Engineer: Which surface of the target does this binder cover?

Analyst: On bacterial segregation and condensation protein B, it covers several helices and their adjoining loops, where hydrophobic side chains lie among charged ones. All structures and binding effects here are computational predictions, not experimental measurements.

Engineer: The target sequence is: MSASQHSLKSILEAMLLVADSPIGLKKFTQLLPEYDRSAIITTLKILQREYNDGKRGFELKEVAGGFRLQSRRDLRTWLLRLKRSSPARLSRAALETLAVVAYRQPATRADIETIRGVDASGTLNFLLNRKIIRIVGRKAVPGRPLLYGTTRQFLEIFELKDLSDLPSLAEMSELEHQTNGLPQIPLFR

The starting 67-residue minibinder is: MSPNSPEGIVLRVMIAYARSPALMRVLPLRKKKFFYRARLLLPGTDEEENEELEEEIEEEEEEEEEQ

Co-folded model of the target and the binder:
């Protein structure tokens, strides 16, 4: 007798618990050749439904092309007590650089600086160190400047299945149009 | 490059929606979640508003799943 004494449900839960990143369906089928793909999918959906009833401290999310366990968001108040420190945040400048990389990738530093109108070296280094972006190659032009793109961690942060889940440029244009010229904060006129 | 470039529009929209719960609340759930994740990356947002937004998003997610 062998792994057939253990339920698929328990096996998937254990794998999800110890994983350090989302596990894709292809990876599950490679790890579990004794189970049909449809059985794996059905069991993952059963798990997701059970967690969504709100009785447990965690949920199963599809993100970055895979599935992962994460704590329920409505428990955040208590979880913050455990951590004691604020999560690292991006400056506005770093978020702007990230947005340019996300929508123009693969992009050089010069591409990013042209769009932002300011030096991007500091924000690029910050995002690289946080592993939110990566170097994806060099552009085949004189100087061979580095090309930047987003990482799987970027998808995890934004809870996206893949890059096609980003709001499109057309959707962004429509949102700007609908806001009637976006209300501006600044304290000045 | 002009401020009306596609990327310039993205920058303006991302910051405006991420900083304004009122603008975010009128969005369909998928876009609301995206801008809420962007909001969590920005400094200087109100924690109480973030808790309210997260709760509203969770309620909306539950309603869609119950269809």
């Amino acid at each position: 007798m062998s792994a057939s004494q253990h339920s698929l449900k328990s096996i998937l839960e254990a794998m999800l618990l110890v994983a350090d990143s989302p596990i894709g369906l292809k990876k599950f089928t490679q790890l579990l050749p004794e189970y049909d793909r449809s059985a794996i999918i059905t069991t993952l959906k059963i798990l997701q439904r059970e967690y969504n009833d709100g009785k447990r401290g965690f949920e199963l999310k599809e993100v970055a092309g895979g599935f992962r366990l994460q704590s329920r968001r409505d428990l955040r108040t208590w979880l913050l007590r455990l951590k004691r420190s604020s999560p690292a945040r991006l400056s506005r400048a770093a978020l702007e650089t990230l947005a340019v990389v996300a929508y123009r990738q693969p992009a050089t530093r010069a591409d990013i600086e042209t769009i932002r109108g300011v030096d991007a070296s500091g924000t690029l280094n910050f995002l690289l160190n946080r592993k939110i972006i990566r170097i994806v190659g060099r552009k085949a032009v004189p100087g061979r400047p580095l090309l930047y793109g987003t990482t799987r961690q970027f998808l995890e942060i934004f809870e996206l299945k893949d890059l096609s889940d980003l709001p499109s440029l057309a959707e962004m244009s429509e949102l700007e149009h609908q806001t009637n010229g976006l209300p501006q904060i600044p304290l000045f006129r | 490059m002009s401020p009306n470039s596609p990327e310039g529009i993205v920058l303006r929209v991302m910051i405006a929606y991420a900083r304004s719960p009122a603008l975010m609340r009128v969005l369909p759930l998928r876009k609301k979640k995206f801008f809420y994740r962007a909001r969590l990356l920005l400094p200087g947002t109100d924690e109480e508003e973030n808790e309210e937004l997260e709760e509203e998003i969770e309620e909306e997610e539950e309603e869609e799943e119950e269809q």

Each trial alters the best design so far, the parent sequence. The first makes Val10 to Ala in helix 1, Phe35 to Leu in helix 3 and Asn50 to Val in helix 4. Val10 rests against target Tyr103 and Met172, Phe35 against Met172 and Leu175, and Asn50 grazes Arg76. Are these mutations harmful or helpful?

Analyst: Very harmful, the prediction suggests. No reliable bound arrangement emerges. Shrinking Phe35 may loosen hydrophobic packing, but its effect isn't isolated.

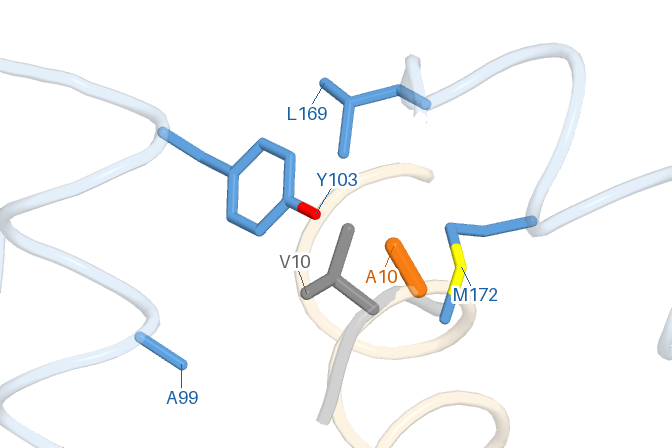
Binder Val10 to Ala, with the old side chain gray, the new one orange, and target residues including Tyr103 and Met172 blue. Here and below, any dashes link polar atoms that lie close in one sampled model; the text counts only contacts that most of the models share.

Engineer: Binder Pro6 touches target Leu169, Val13 meets Met172, Leu175 and Glu176, and Leu40 brushes Arg89. Do Pro6 to Tyr, Val13 to His and Leu40 to Trp improve complementarity?

Analyst: No, predicted binding worsens greatly, and the binder's placement is uncertain. All three add bulk, and polar histidine may suit valine's largely hydrophobic site poorly.

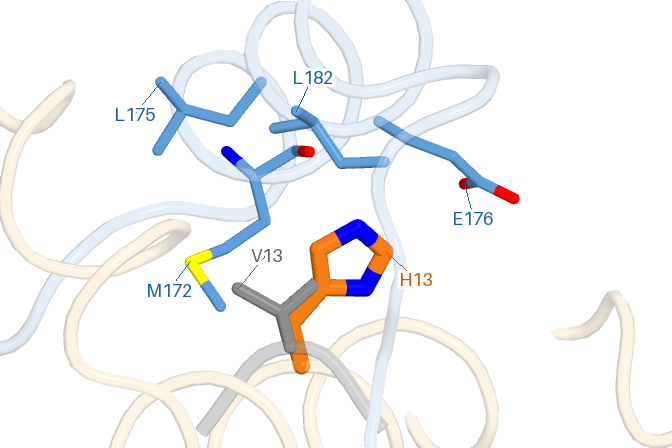
Binder Val13 to His, with target Met172, Leu175 and Glu176.

Engineer: Binder Arg12 forms a salt bridge with target Glu176, and loop residue Leu27 skims Leu175. Do Arg12 to Met and Leu27 to Val leave binding intact?

Analyst: No, they severely impair modelled binding, leaving no dependable pose. Methionine cannot form that salt bridge, which may contribute.

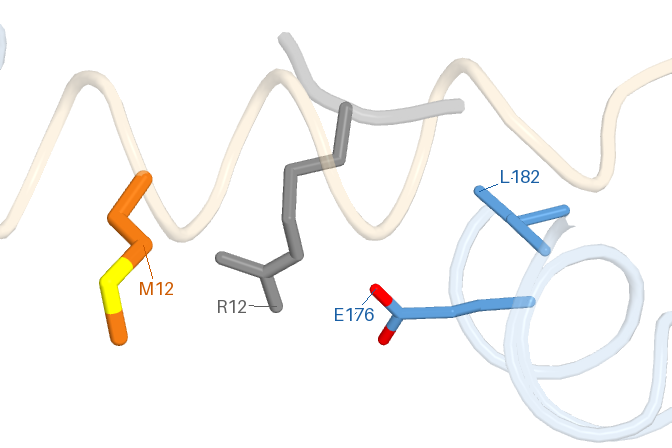
Binder Arg12 to Met, overlaid on the parent's pose, with target Glu176 and Leu182.

Engineer: Binder Leu41, in helix 3, contacts target Leu90, Ile157 and Phe158. Glu58, in helix 4, hydrogen-bonds to the backbone of target Arg73 and Asp74. Do Leu41 to Tyr and Glu58 to Ile favour or disfavour binding?

Analyst: They strongly disfavour it in the prediction. Tyr41 keeps a backbone hydrogen bond to target Leu90 but trades Phe158 for Ala88, and Ile58 loses the glutamate's hydrogen bonds. Either loss could matter.

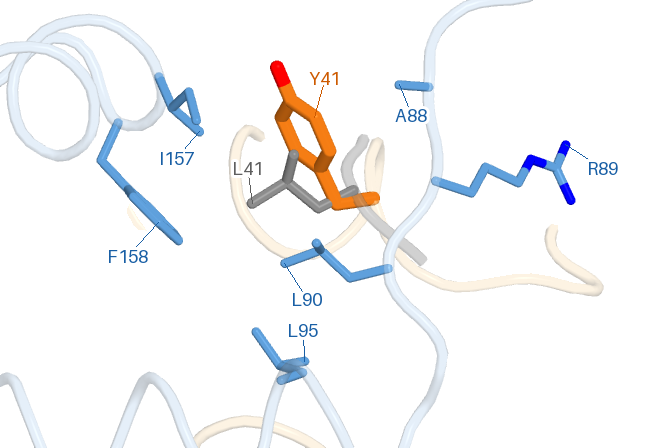
Binder Leu41 to Tyr, with target Ala88, Leu90, Ile157 and Phe158.

Engineer: Binder Leu23, in helix 2, just reaches target Thr179. Arg37 bonds to target Ile157's backbone, lies against Phe158 and pairs with Glu159. What are Leu23 to His and Arg37 to Tyr likely to do?

Analyst: They are expected to diminish binding sharply. No trustworthy pose results, perhaps because tyrosine cannot reproduce arginine's combination of charge and hydrogen bonding.

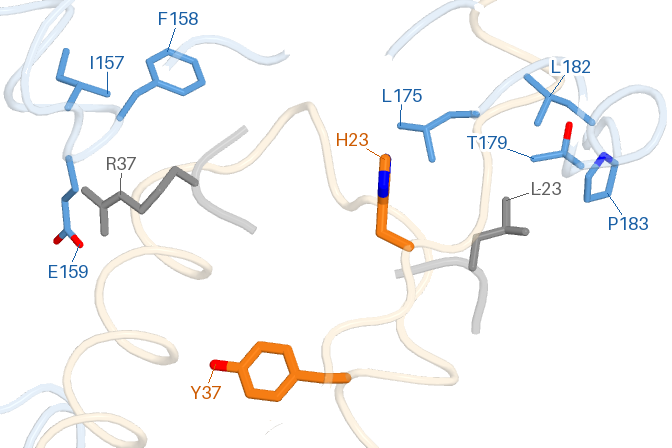
Binder Arg37 to Tyr and Leu23 to His, overlaid on the parent's pose, with target Ile157, Glu159 and Thr179.

Engineer: Back at the contacts with target Leu169 and Glu176, are Pro6 to Ile and Arg12 to Lys harmful or helpful?

Analyst: Neither, apparently: predicted binding is similar, so the parent sequence stays. Ile6 still touches target Leu169 and Lys12 keeps the salt bridge, suggesting either positive side chain can serve.

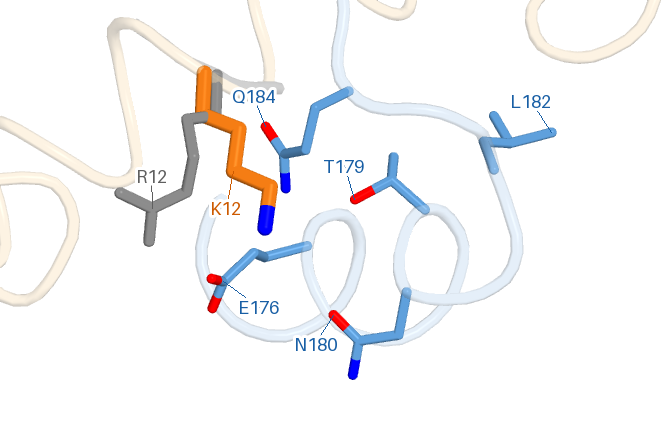
Binder Arg12 to Lys, with target Glu176 and Thr179.

Engineer: Binder Glu7 leans on target Ile115, Arg30 grazes Asp165, and Glu51 brushes Arg76 and Thr77. Do Glu7 to Asp, Arg30 to Glu and Glu51 to Asp improve complementarity?

Analyst: No, computed binding worsens. Asp7 and Asp51 gain salt bridges to target Arg104 and Arg76, but Glu30 has no stable contact, and binder Phe34 loses target Met172. A negative charge near target Asp165 may offset the gains.

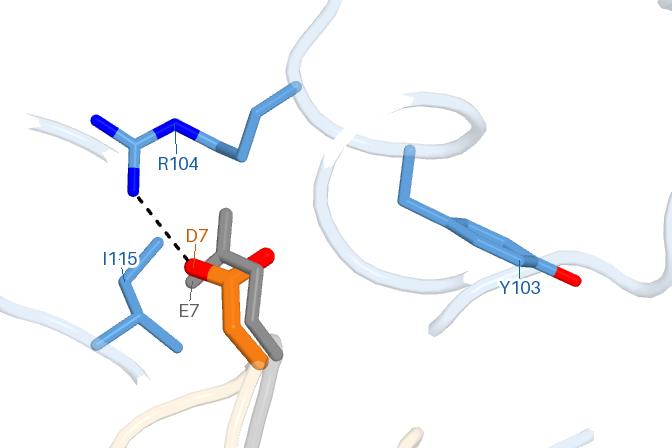
Binder Glu7 to Asp, with target Tyr103, Arg104 and Ile115.

Engineer: Binder Met14 sits against target Leu95, loop residue Thr45 hydrogen-bonds to Arg89, and Glu51 skims Arg76 and Thr77. Do Met14 to Gln, Thr45 to Phe and Glu51 to Met leave binding intact?

Analyst: No, predicted binding is badly impaired. Gln14 only grazes target Leu95 and Ala99, Phe45 loses the hydrogen bond, and Met51 remains peripheral. Weaker hydrophobic packing and the missing bond are plausible causes.

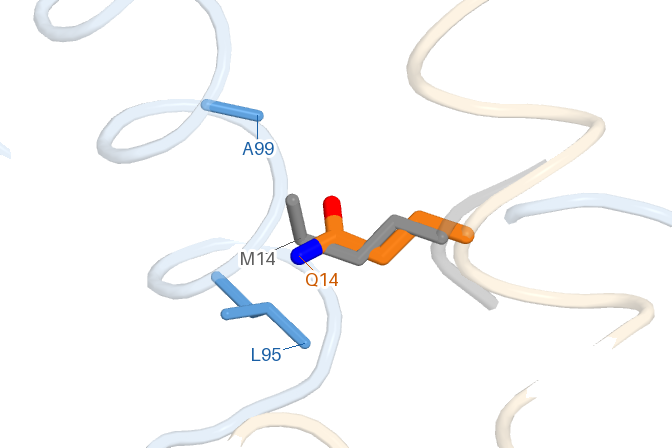
Binder Met14 to Gln, with target Leu95 and Ala99.

Engineer: Binder Val10 meets target Tyr103 and Met172, loop residue Leu42 touches Leu95, and Glu54 contacts Arg73 and pairs with Arg76. Comment on whether Val10 to Met, Leu42 to Thr and Glu54 to Gln favour binding.

Analyst: They disfavour it, as modelled. Met10 additionally reaches target Ala99 and Leu169. Thr42 keeps a backbone bond to target Arg89 but loses Leu95, and Gln54 gives up the salt bridge. Those losses, or crowding by methionine, may be responsible.

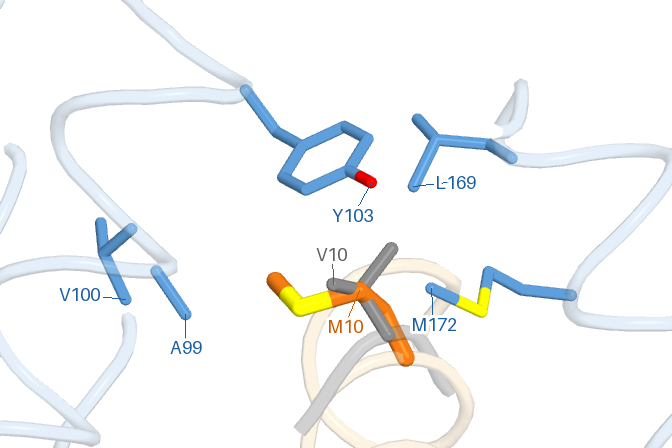
Binder Val10 to Met, with target Ala99, Tyr103, Leu169 and Met172.

Engineer: Binder Arg30 brushes target Asp165, Glu47 pairs with Arg76 and Arg89, and Glu54 with Arg76. What are Arg30 to Lys, Glu47 to Gln and Glu54 to Trp likely to do?

Analyst: Diminish binding, according to the prediction. Lys30 gains a salt bridge to target Asp165 and Trp54 lies against Arg76, but removing two negative charges facing arginines probably costs more.

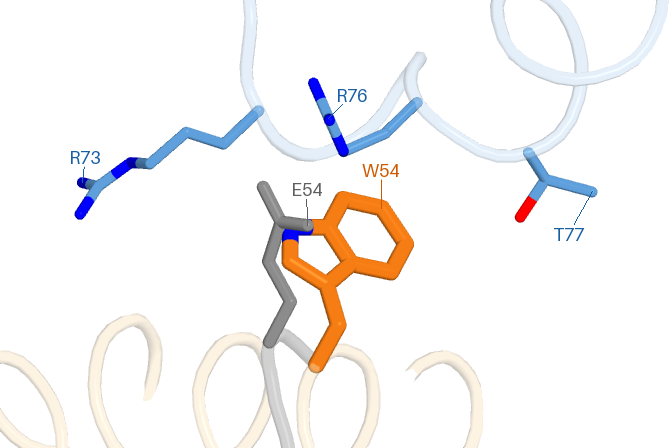
Binder Glu54 to Trp, with target Arg73, Arg76 and Thr77.

Engineer: Binder Lys33 sits near the like-charged target Lys61, Asn50 grazes Arg76, and Glu65 hydrogen-bonds to target Asn52. Are Lys33 to Tyr, Asn50 to Asp and Glu65 to Ser harmful or helpful?

Analyst: Very harmful to computed binding. Tyr33 hydrogen-bonds to target Arg73 and Glu159, but Ser65 loses its contact, and binder Glu47 and Glu58 shed interactions too. Helix 4 may be seated less well.

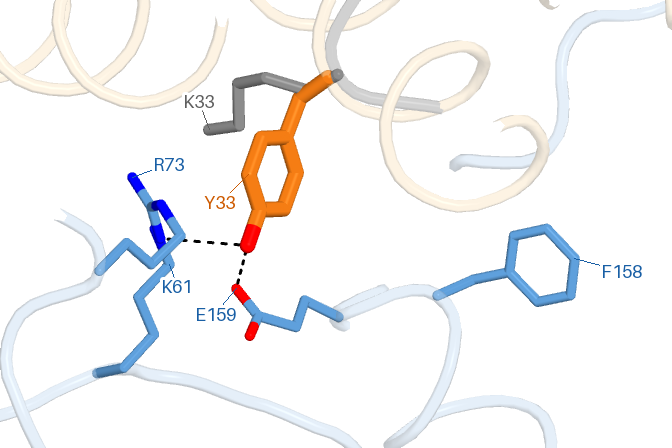
Binder Lys33 to Tyr, with target Lys61, Arg73 and Glu159.

Engineer: Binder Ser2, in the opening loop, has no lasting contact, while Lys31, in helix 3, pairs with target Glu171. Do Ser2 to Gly and Lys31 to Leu improve complementarity?

Analyst: Yes, predicted binding improves, and this becomes the parent sequence. Leu31 settles against target Pro167, and Gly2 skims Ile115. Hydrophobic contact may be worth more here than the salt bridge, though neither mutation is tried alone.

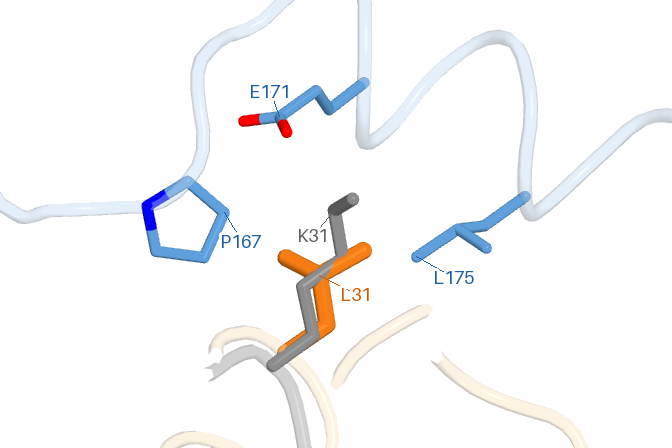
Binder Lys31 to Leu, with target Pro167, Glu171 and Leu175.

Engineer: In that parent's helix 1, Ile9 touches target Glu176, Val10 meets Tyr103 and Met172, and Arg19 has no stable partner. Do Ile9 to Val, Val10 to Ala and Arg19 to Ser leave binding intact?

Analyst: Yes, and modelled binding improves, so all three join the parent sequence. Val9 and Ala10 keep the same partners and Ser19 has none, so the contacts don't explain the gain. Ala10 also appears in the first trial, suggesting that its companions or background account for that loss.

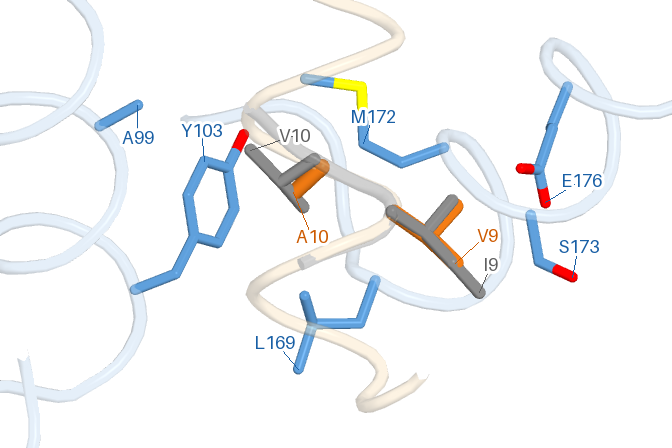
Binder Val10 to Ala and Ile9 to Val, with target Tyr103, Met172 and Glu176.

Engineer: Binder Tyr17 rests on target Leu175 and Thr179 and hydrogen-bonds to Leu175's backbone. Binder Asn50 and Glu65 now lack persistent contacts. Do Tyr17 to Phe, Asn50 to Val and Glu65 to Ala favour or disfavour binding?

Analyst: They are predicted to disfavour it. Phe17 keeps the packing but lacks the hydroxyl for the hydrogen bond. Val50 and Ala65 find no partners, although they could affect helix 4 itself.

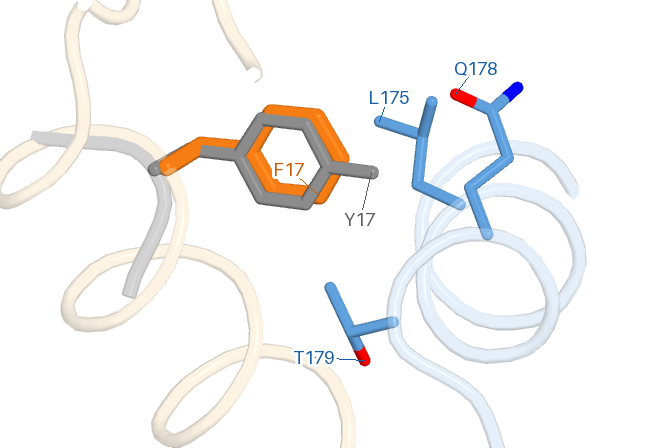
Binder Tyr17 to Phe, with target Leu175, Gln178 and Thr179.

Engineer: Binder Ala16 has no regular target contact. What is Ala16 to Lys likely to do alongside the same Tyr17 to Phe?

Analyst: Likely nothing much to computed binding, and the parent sequence stays. Lys16 hydrogen-bonds to target Thr179, possibly compensating for the bond Phe17 loses.

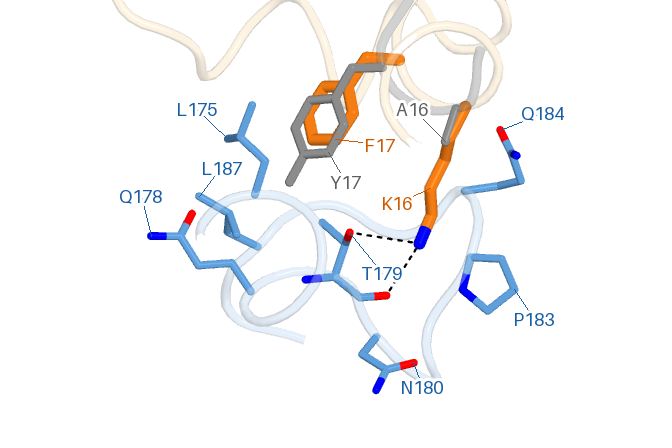
Binder Tyr17 to Phe and Ala16 to Lys, with target Leu175 and Thr179.

Engineer: Which design is best overall?

Analyst: The one carrying Ser2 to Gly, Ile9 to Val, Val10 to Ala, Arg19 to Ser and Lys31 to Leu. Its predicted binding is far better than the starting design's, and its interface is modelled with confidence.

Its sequence is: MGPNSPEGVALRVMIAYASSPALMRVLPLRLKKFFYRARLLLPGTDEEENEELEEEIEEEEEEEEEQ

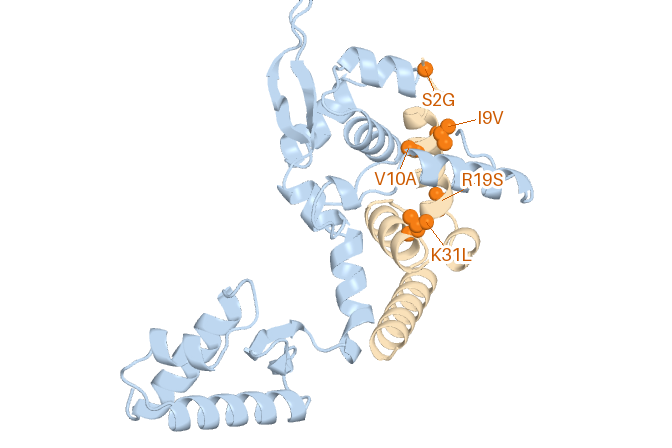
The final complex, with the target pale blue, the binder pale orange and side chains that differ from the start as orange spheres.

Engineer: What does this target want from a binder?

Analyst: The predictions favour a hydrophobic face on binder helices 1 and 3, though grouped mutations make each position's preference an inference. Compact Ala10 and Val13 sit against target Met172, Met14 and Leu42 cover target Leu95, and Leu31 meets target Pro167. Aromatic Phe34 and aliphatic Leu41 share target Phe158, while Phe35 covers target Met172 and Leu175.

Around that face, they favour a positive charge at binder position 12 for target Glu176, Arg37 for target Glu159, and a hydrogen-bond donor at binder position 17 or perhaps 16. Acidic residues on helix 4 appear to suit target Arg73 and Arg76.

They argue against putting polar or bulkier side chains at the central hydrophobic positions, or stripping away those polar partners. A new salt bridge is no guarantee either, since designs that gain one can still be predicted to bind worse.